# Building an Antibody Interface on a Bacterial Helix-Turn-Helix Protein

The most distinctive residue of this site is an arginine on a helix, a positive charge with leucines and a glutamate for neighbors. Around it lie further helices bearing histidines and tyrosines, and loops that contain prolines. The target is a bacterial HTH hxlR-type domain-containing protein; proteins of this family typically bind DNA and regulate transcription.

Target sequence: MKAEAEKDERLTCEVETTLKVIGGRWKVLIIRELLSGIKRFGELQRALPGITQKMLTQQLREMEEDGIIHRQVYAQIPPKVEYSLTPLGVSLQPILHAMHEWAVKHYYQTNINQKSQVEPI

The binder is an antibody Fv, a heavy chain (H:) paired with a light chain (L:). Residues are numbered sequentially along each chain, not by an antibody scheme.

Starting binder: VH: EVKLEESGGGLVQAGGSMKLSCVASGFILSIYTMNWVRQSPEKGLEWVAEIKDKRKNYATHYAESVKGRFSISRDDSRSTVYLQMNNLRAEDTGIYYCTRLAPYSANGMVYWGQGTSVTVSS VL: DIVLTQSPASLAVSPGQRATISCRPSESLGPAQALFLNWFQQKPGQPPKLLIYAASSLHSGVPARFTGSGSGTDFSLNIHPMEEDDIAMYFCQQSRNNTITFGGGTKLEIK

Here is the predicted structure of the unmutated complex.
């Protein structure tokens, strides 16, 4: 059982700050999608099976507040809304790539012996 | 080590057909988008086709110059990507590369094979 | 589709000097779309190799003497100082709407 750390400035480390920006089930998957192109809400929702509209909305708001995505509204009828990564969001790529490579290498070697699969993030 | 090995190229007459193969090793193919890119002295590098990973239901996209003539496919159980080329034209002559996009690299084509040569004679 | 026009087609640079290669998209790329502009190096007899992604981000293992910059309709790859190992063809690339295009290439030689 993992004790949930109380937020305390004396105990906070810089890596934990990064984890708060990309943490949770969905945010890294949203970043993965946006690294493949500019997307509309529906495109993101279809790319993330099981996410509800409410959950996707919440994730996108949090990521926009953290400054890693940009929401662009085009004034037209009907309105067009697009999501893209900011330069700050793109700067997370080497971190996520390293996490991806570690997971693939670890579970790929395990798959030689134990046949497990790890979805890339 | 990630490795991509293309095969199936050669000489073919205009109007003919040819199927290229790309065998992948060192990674789980089903989780990566794969592409074909060709190169000729006249046109340089030219993207040909993509096939998305399993999460995107293997969706395909094609360059306008090959749409309707070429078909990209994959067999993840054999770790292989294919390019079926029909109604070949002289302008299809070139070296055909298989490439893997790295997730988290802004559509960067990080891994390339050595290529297979296709020559379409008139 | 976005057409990428590279200039010059050929460039000769003395070792230690600066080489600058231009890539001009047929339409102005907004800041979000510019993040899908990449640069590749291709040495004779080899497949292309990624140098720069997201217009200005250095790919792992690429020397810091390579820099990417630009916006809108003007992107550039800068090599300083030029080394003999940098003799190659250079290509820019962009993607939009599930379509990928490459520039026509720039041949870099030693002067």
């Amino acid at each position: 059982m993992k004790a949930e750390a109380e937020k305390d400035e004396r105990l906070t480390c810089e890596v934990e700050t990064t984890l708060k920006v990309i943490g949770g089930r969905w945010k890294v998957l949203i970043i993965r999608e946006l690294l493949s192109g500019i997307k509309r809400f529906g495109e993101l929702q279809r790319a993330l099976p099981g996410i509800t509209q409410k959950m996707l909305t919440q994730q996108l708001r949090e990521m926009e507040e953290d400054g890693i995505i940009h929401r662009q509204v085009y004034a037209q009828i009907p309105p067009k809304v697009e999501y893209s990564l900011t330069p700050l969001g793109v700067s997370l790529q080497p971190i996520l790539h390293a996490m991806h490579e570690w997971a693939v290498k670890h579970y790929y070697q395990t798959n030689i012996n134990q046949k497990s699969q790890v979805e890339p993030i | 080590e990630v490795k991509l090995e293309e095969s199936g190229g050669g000489l073919v007459q205009a109007g003919g057909s040819m199927k290229l193969s790309c065998v992948a090793s060192g990674f789980i193919l089903s989780i990566y988008t794969m592409n074909w890119v060709r190169q000729s002295p006249e046109k340089g590098l030219e993207w040909v086709a993509e096939i998305k990973d399993k999460r995107k239901n293997y969706a395909t996209h094609y360059a306008e110059s090959v749409k309707g003539r070429f078909s990209i496919s994959r067999d993840d159980s054999r770790s292989t990507v294919y390019l079926q080329m029909n109604n070949l034209r002289a302008e299809d002559t070139g070296i055909y590369y298989c490439t893997r996009l790295a997730p988290y690299s802004a559509n960067g084509m990080v891994y390339w094979g050595q290529g297979t040569s296709v020559t379409v004679s008139s | 589709d976005i057409v990428l026009t590279q200039s010059p087609a050929s460039l000769a640079v003395s070792p230690g000097q600066r080489a600058t290669i231009s890539c001009r998209p047929s339409e102005s790329l907004g800041p979000a779309q510019a993040l899908f502009l990449n640069w590749f190096q291709q040495k004779p007899g080899q497949p292309p190799k990624l140098l720069i992604y997201a217009a200005s981000s250095l790919h792992s293992g690429v020397p810091a003497r390579f820099t990417g910059s630009g916006s809108g309709t003007d992107f550039s790859l800068n090599i300083h100082p030029m080394e003999e190992d940098d003799i190659a063809m250079y290509f820019c690339q962009q993607s939009r709407n599930n379509t990928i295009t490459f520039g026509g290439g720039t041949k870099l030689e030693i002067k």

The arginine is target Arg32. All structures here are computed models, and whether each mutation helps or hurts binding is likewise a computer prediction that no experiment has confirmed. Each step is compared with the current lead, the best design so far.

## The light-chain edge

The first step is L:Phe36Leu, in CDR-L1. It is predicted to be harmful, so the starting design remains the current lead. The mutation swaps an aromatic ring for a smaller, still greasy side chain. Neither version settles into a dependable modelled binding mode, so there are no contacts to explain the result.

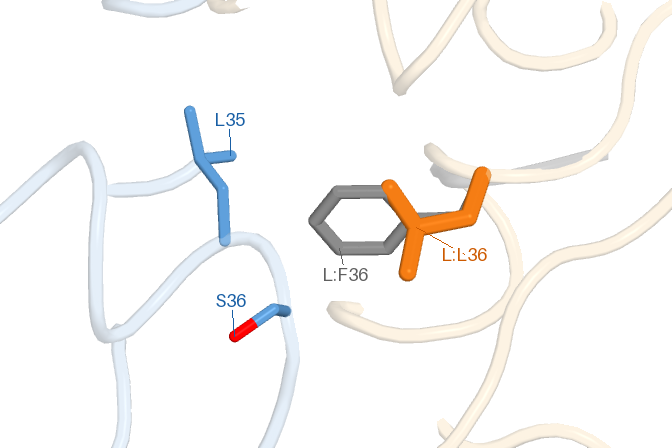
Close-up of L:Phe36Leu, with the old binder laid onto the new pose: old side chain gray, new one orange, target Leu35 and Ser36 blue. Each close-up shows one of several predicted models, with close polar atoms joined by dashes; some don't hold up in repeat predictions, and the text doesn't count them.

## The third heavy-chain loop

Next comes H:Tyr104Arg, in CDR-H3. Predicted affinity falls, and the mutation is dropped. An aromatic side chain with a polar hydroxyl gives way to a long, positively charged one. The model again finds no reliable placement before or after, so the cause stays open.

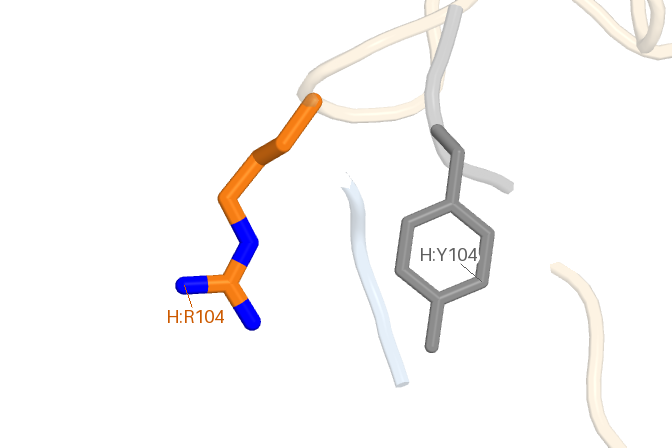
Close-up of H:Tyr104Arg, with the old binder laid onto the new pose; no target residue is close enough to be drawn.

The following step makes two changes in the same loop, H:Tyr104Asp/Ala106Ile. Together they are expected to hurt, and the current lead is unchanged. Position 104 now carries a negative charge, and position 106 a much bulkier greasy side chain. With no trustworthy pose on either side of the comparison, the harm cannot be assigned to one mutation or the other.

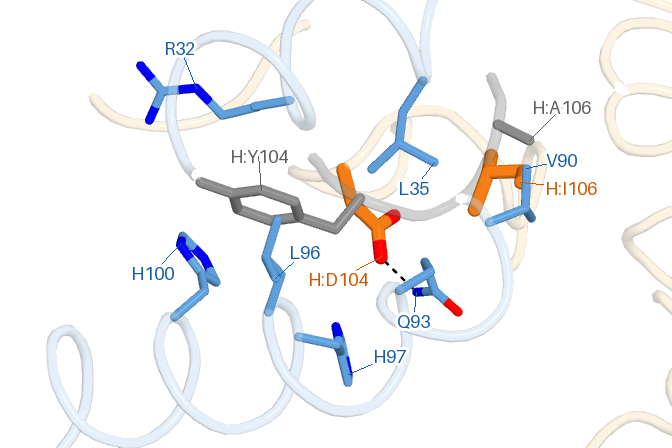
Close-up of H:Tyr104Asp/Ala106Ile, with target Arg32, Leu35, Val90, Gln93, Leu96, His97 and His100.

## Across the heavy-chain loops

This step pairs a CDR-H1 mutation with one in CDR-H2: H:Ile31Gly/Lys56Leu. Predicted affinity rises sharply, and the double mutant becomes the current lead. The model now settles on a binding mode. The backbone of H:Gly31 hydrogen-bonds to target His100, while H:Leu56 lies against target Arg32. Removing a lysine's positive charge from the neighborhood of an arginine plausibly helps, but the two mutations were never separated.

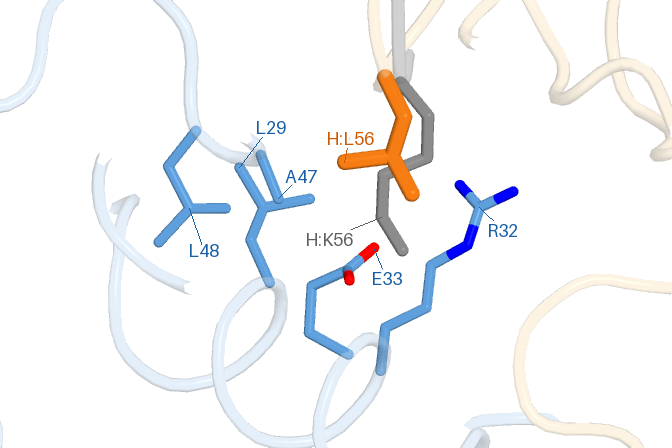
Close-up of H:Lys56Leu, with the old binder laid onto the new pose and target Leu29, Arg32, Glu33, Ala47 and Leu48.

Another pair follows, H:Lys54Leu/Pro103Leu, in CDR-H2 and CDR-H3. It is predicted to be very harmful, and the current lead stands. H:Lys54 has no lasting contact with the target, whereas H:Pro103 nestles against target Arg32 and His100. With both replaced, the modelled binding mode dissolves. The lost proline contacts may matter more, though this pair alone cannot show it.

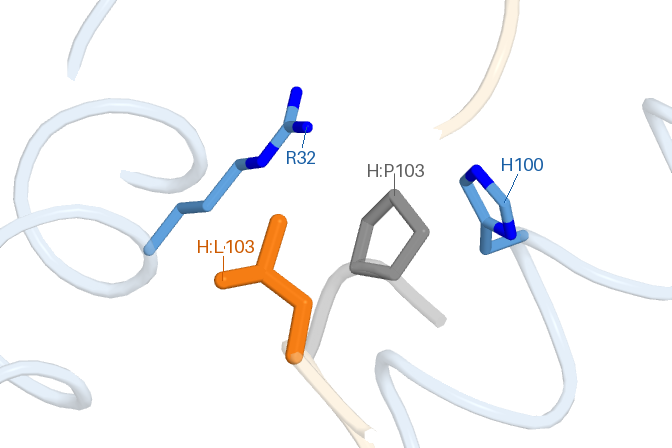
Close-up of H:Lys54Leu/Pro103Leu at position 103, with target Arg32 and His100.

H:Ile28Leu, in CDR-H1, is a subtle change between two greasy side chains of equal size but different shape. It is predicted to be helpful and is carried forward. H:Ile28 rests on target Val104, Tyr108 and Gln109; H:Leu28 instead rests on target Tyr107 and Tyr108. The likely gain is a greasy side chain set against two aromatic residues.

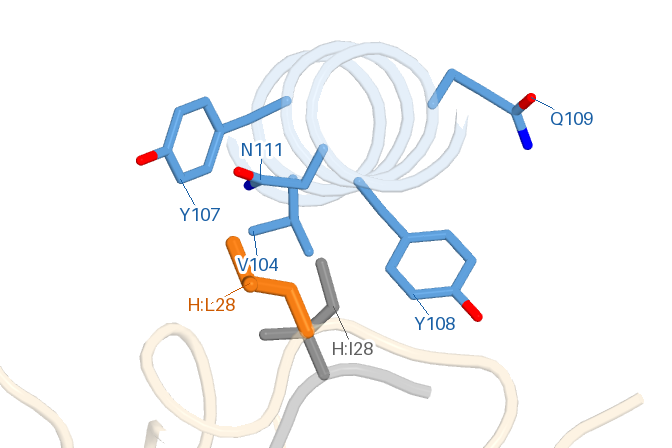
Close-up of H:Ile28Leu, with target Val104, Tyr107, Tyr108, Gln109 and Asn111.

## The tip of CDR-H3

H:Pro103Leu now appears by itself. Predicted affinity falls sharply, and H:Pro103 stays in the current lead. Curiously, H:Leu103 still touches target Arg32 and His100, just as the proline does. The difference lies elsewhere, because the whole pose shifts. H:Tyr104 gains contact with target His100 but loses its side-chain hydrogen bond to the backbone of target Val28, and H:Leu28 no longer reaches target Tyr107. H:Lys52 also moves away from the like charge of target Arg32, which ought to be a relief. The lost contacts probably outweigh these gains.

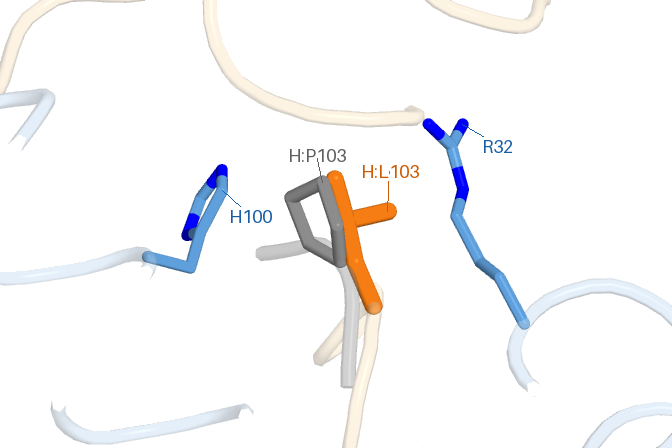
Close-up of H:Pro103Leu, with target Arg32 and His100.

Two positions along is H:Ser105Thr, which adds one methyl group. It is expected to be neutral, so the current lead is kept. Serine and threonine alike make only glancing contact with target Gln93 and His97. Such a small change in size, at a lightly used position, plausibly has little to alter.

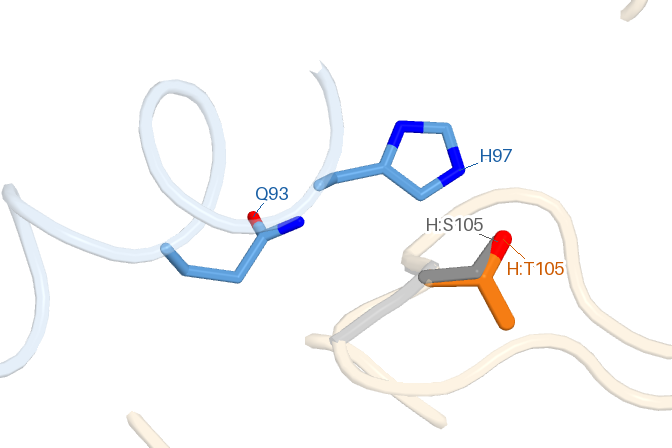
Close-up of H:Ser105Thr, with target Gln93 and His97.

## The tyrosine patch and the Arg32 helix

The next step joins CDR-H1 and CDR-H2 mutations, H:Leu28Gln/Asp53Tyr. The pair is predicted to be very harmful and is discarded. H:Leu28 gives up target Tyr107 and Tyr108, and H:Gln28 sits on target Val104 instead. H:Asp53 gives up a salt bridge with target Arg32, and H:Tyr53 leans on target His100. The pose shifts as well: H:Arg55 gains a hydrogen bond to target Tyr108 and H:Tyr104 gains packing on target Leu35 and His100, but H:Thr33 loses its hydrogen bond to target Arg32 and H:Asn57 its contact with target Pro49. Losing the negative charge opposite an arginine is a likely part of the cost, although the pair cannot be divided.

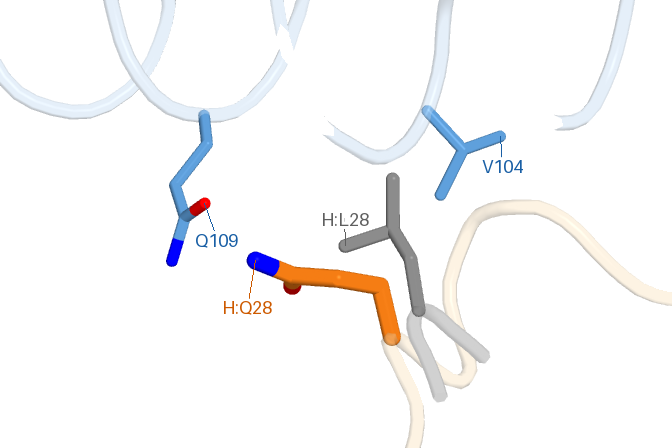
Close-up of H:Leu28Gln, with the old binder laid onto the new pose and target Val104 and Gln109.

H:Pro103Arg/Ser105Thr returns to CDR-H3. Predicted affinity drops steeply, and neither mutation is kept. The proline's contacts with target Arg32 and His100 disappear along with any dependable pose. Since H:Ser105Thr is predicted to be harmless alone, suspicion falls on H:Pro103Arg, without proof. A second positive charge beside target Arg32 is a poor match, yet uncharged H:Leu103 is also predicted to do badly, so charge cannot be the whole story.

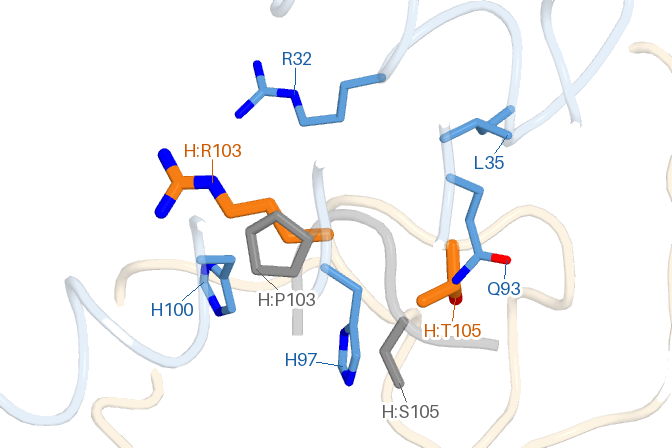
Close-up of H:Pro103Arg/Ser105Thr, with target Arg32, Leu35, Gln93, His97 and His100.

## The light chain beside target Val90

L:Ala32Ile, in CDR-L1, enlarges a small greasy side chain. The mutation is predicted to make no real difference, and the current lead is retained. L:Ala32 only grazes target Leu35 and Val90, while L:Ile32 presses more firmly on target Val90. Against that, the neighboring L:Leu35 loses its contact with target Gln93. The gain and loss in packing may roughly cancel.

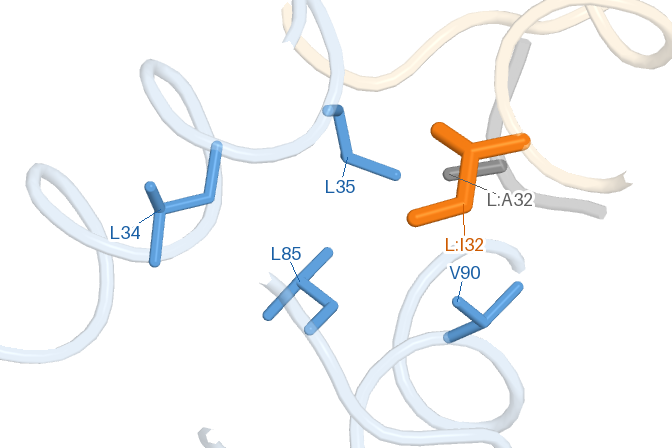
Close-up of L:Ala32Ile, with target Leu34, Leu35, Leu85 and Val90.

## From Arg32 to the target's C-terminal end

H:Thr33Glu, in CDR-H1, exchanges a small polar side chain for a negatively charged one. It is expected to help, and it joins the current lead. H:Thr33 offers target Arg32 a hydrogen bond; H:Glu33 forms a salt bridge with it. H:Lys52, meanwhile, no longer crowds that arginine with a like charge. Opposite charges meeting directly are the probable reason for the gain.

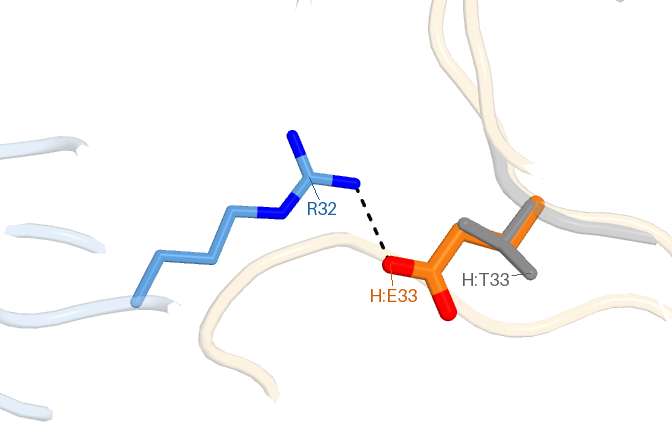
Close-up of H:Thr33Glu, with target Arg32.

The pair H:Arg55Thr/Leu101Asp touches CDR-H2 and CDR-H3. Predicted affinity barely moves, and the current lead carries on unchanged. The side chain of H:Arg55 hydrogen-bonds to the backbone of target Ile121, the last residue of the sequence shown. H:Thr55 gives that up and lies against target Leu29. Position 101 has no lasting contact in either form, so the result may reflect an even trade at position 55.

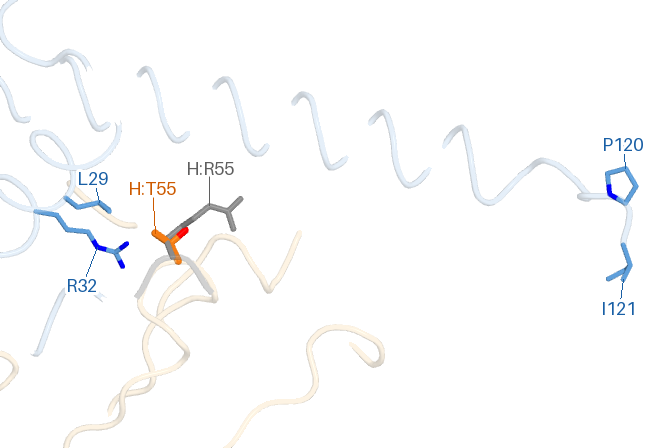
Close-up of H:Arg55Thr, with target Leu29, Arg32, Pro120 and Ile121.

H:Tyr104Arg is now made in a lead whose binding mode is defined. It is predicted to be very harmful, and H:Tyr104 remains. The tyrosine's side chain hydrogen-bonds to the backbone of target Val28 and packs among target Val28, Arg32, Leu96 and His97, while its backbone hydrogen-bonds to target Gln93. With arginine, no reliable pose survives. The loss of an aromatic ring from a largely greasy pocket is the likely reason.

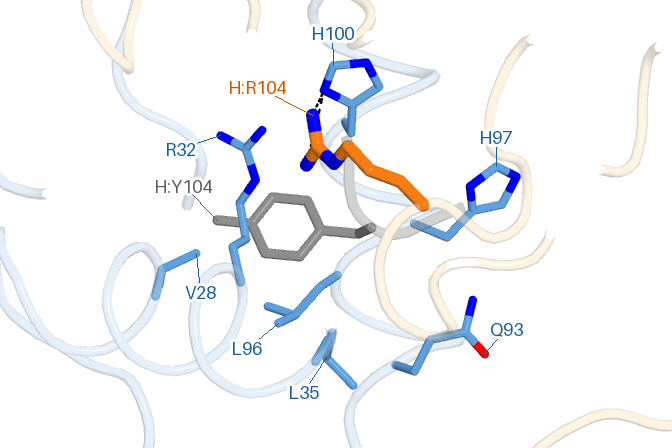
Close-up of H:Tyr104Arg, with target Val28, Arg32, Leu35, Gln93, Leu96, His97 and His100.

H:Arg55Thr is then made alone. It is predicted to be harmless, and the current lead is kept. The exchange is the one seen before: a hydrogen bond to the backbone of target Ile121 gives way to packing on target Leu29. One polar contact for one greasy contact appears to be an even bargain here.

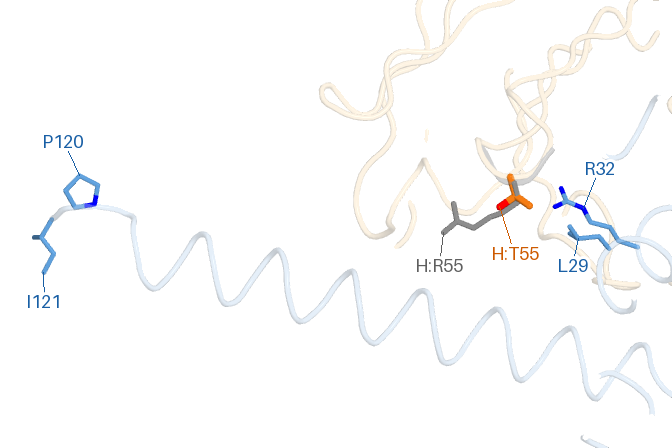
Close-up of H:Arg55Thr as a single mutation, with target Leu29, Arg32, Pro120 and Ile121.

## The assembled interface

The best design overall carries H:Ile28Leu/Ile31Gly/Thr33Glu/Lys56Leu, and its predicted affinity is far above that of the starting binder.

Final binder: VH: EVKLEESGGGLVQAGGSMKLSCVASGFLLSGYEMNWVRQSPEKGLEWVAEIKDKRLNYATHYAESVKGRFSISRDDSRSTVYLQMNNLRAEDTGIYYCTRLAPYSANGMVYWGQGTSVTVSS VL: DIVLTQSPASLAVSPGQRATISCRPSESLGPAQALFLNWFQQKPGQPPKLLIYAASSLHSGVPARFTGSGSGTDFSLNIHPMEEDDIAMYFCQQSRNNTITFGGGTKLEIK

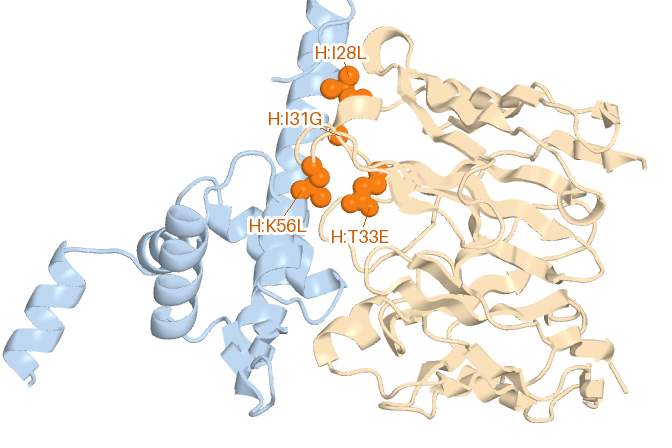
The whole final complex, target pale blue and binder pale orange, with the side chains that differ from the start shown as orange spheres.

## What this target wants from a binder

The predictions favor negative charge facing target Arg32. H:Glu33 and H:Asp53 both form salt bridges with it; the glutamate's benefit is isolated, while the aspartate's rests on a paired mutation. Nearby, a greasy side chain at H:56 looks preferable to a lysine, though that change arrived together with H:Gly31, whose backbone bonds to target His100.

In CDR-H3, the predictions favor an aromatic tyrosine at H:104, filling the pocket around target Val28, Leu96 and His97. Arginine there is predicted to hurt, and aspartate fares badly too, though only in a pair. H:Pro103 is best left alone: leucine is predicted to be harmful by itself, and arginine in company. At H:28, leucine against target Tyr107 and Tyr108 is favored over isoleucine, and glutamine is doubtful.

Other positions look forgiving. H:55 accepts arginine or threonine, H:105 serine or threonine, and L:32 alanine or isoleucine. L:Phe36, which rests on target Leu35 in the final model, is better kept than changed to leucine. Above all, the predictions advise against adding positive charge near target Arg32 or giving up the tyrosine and proline of CDR-H3.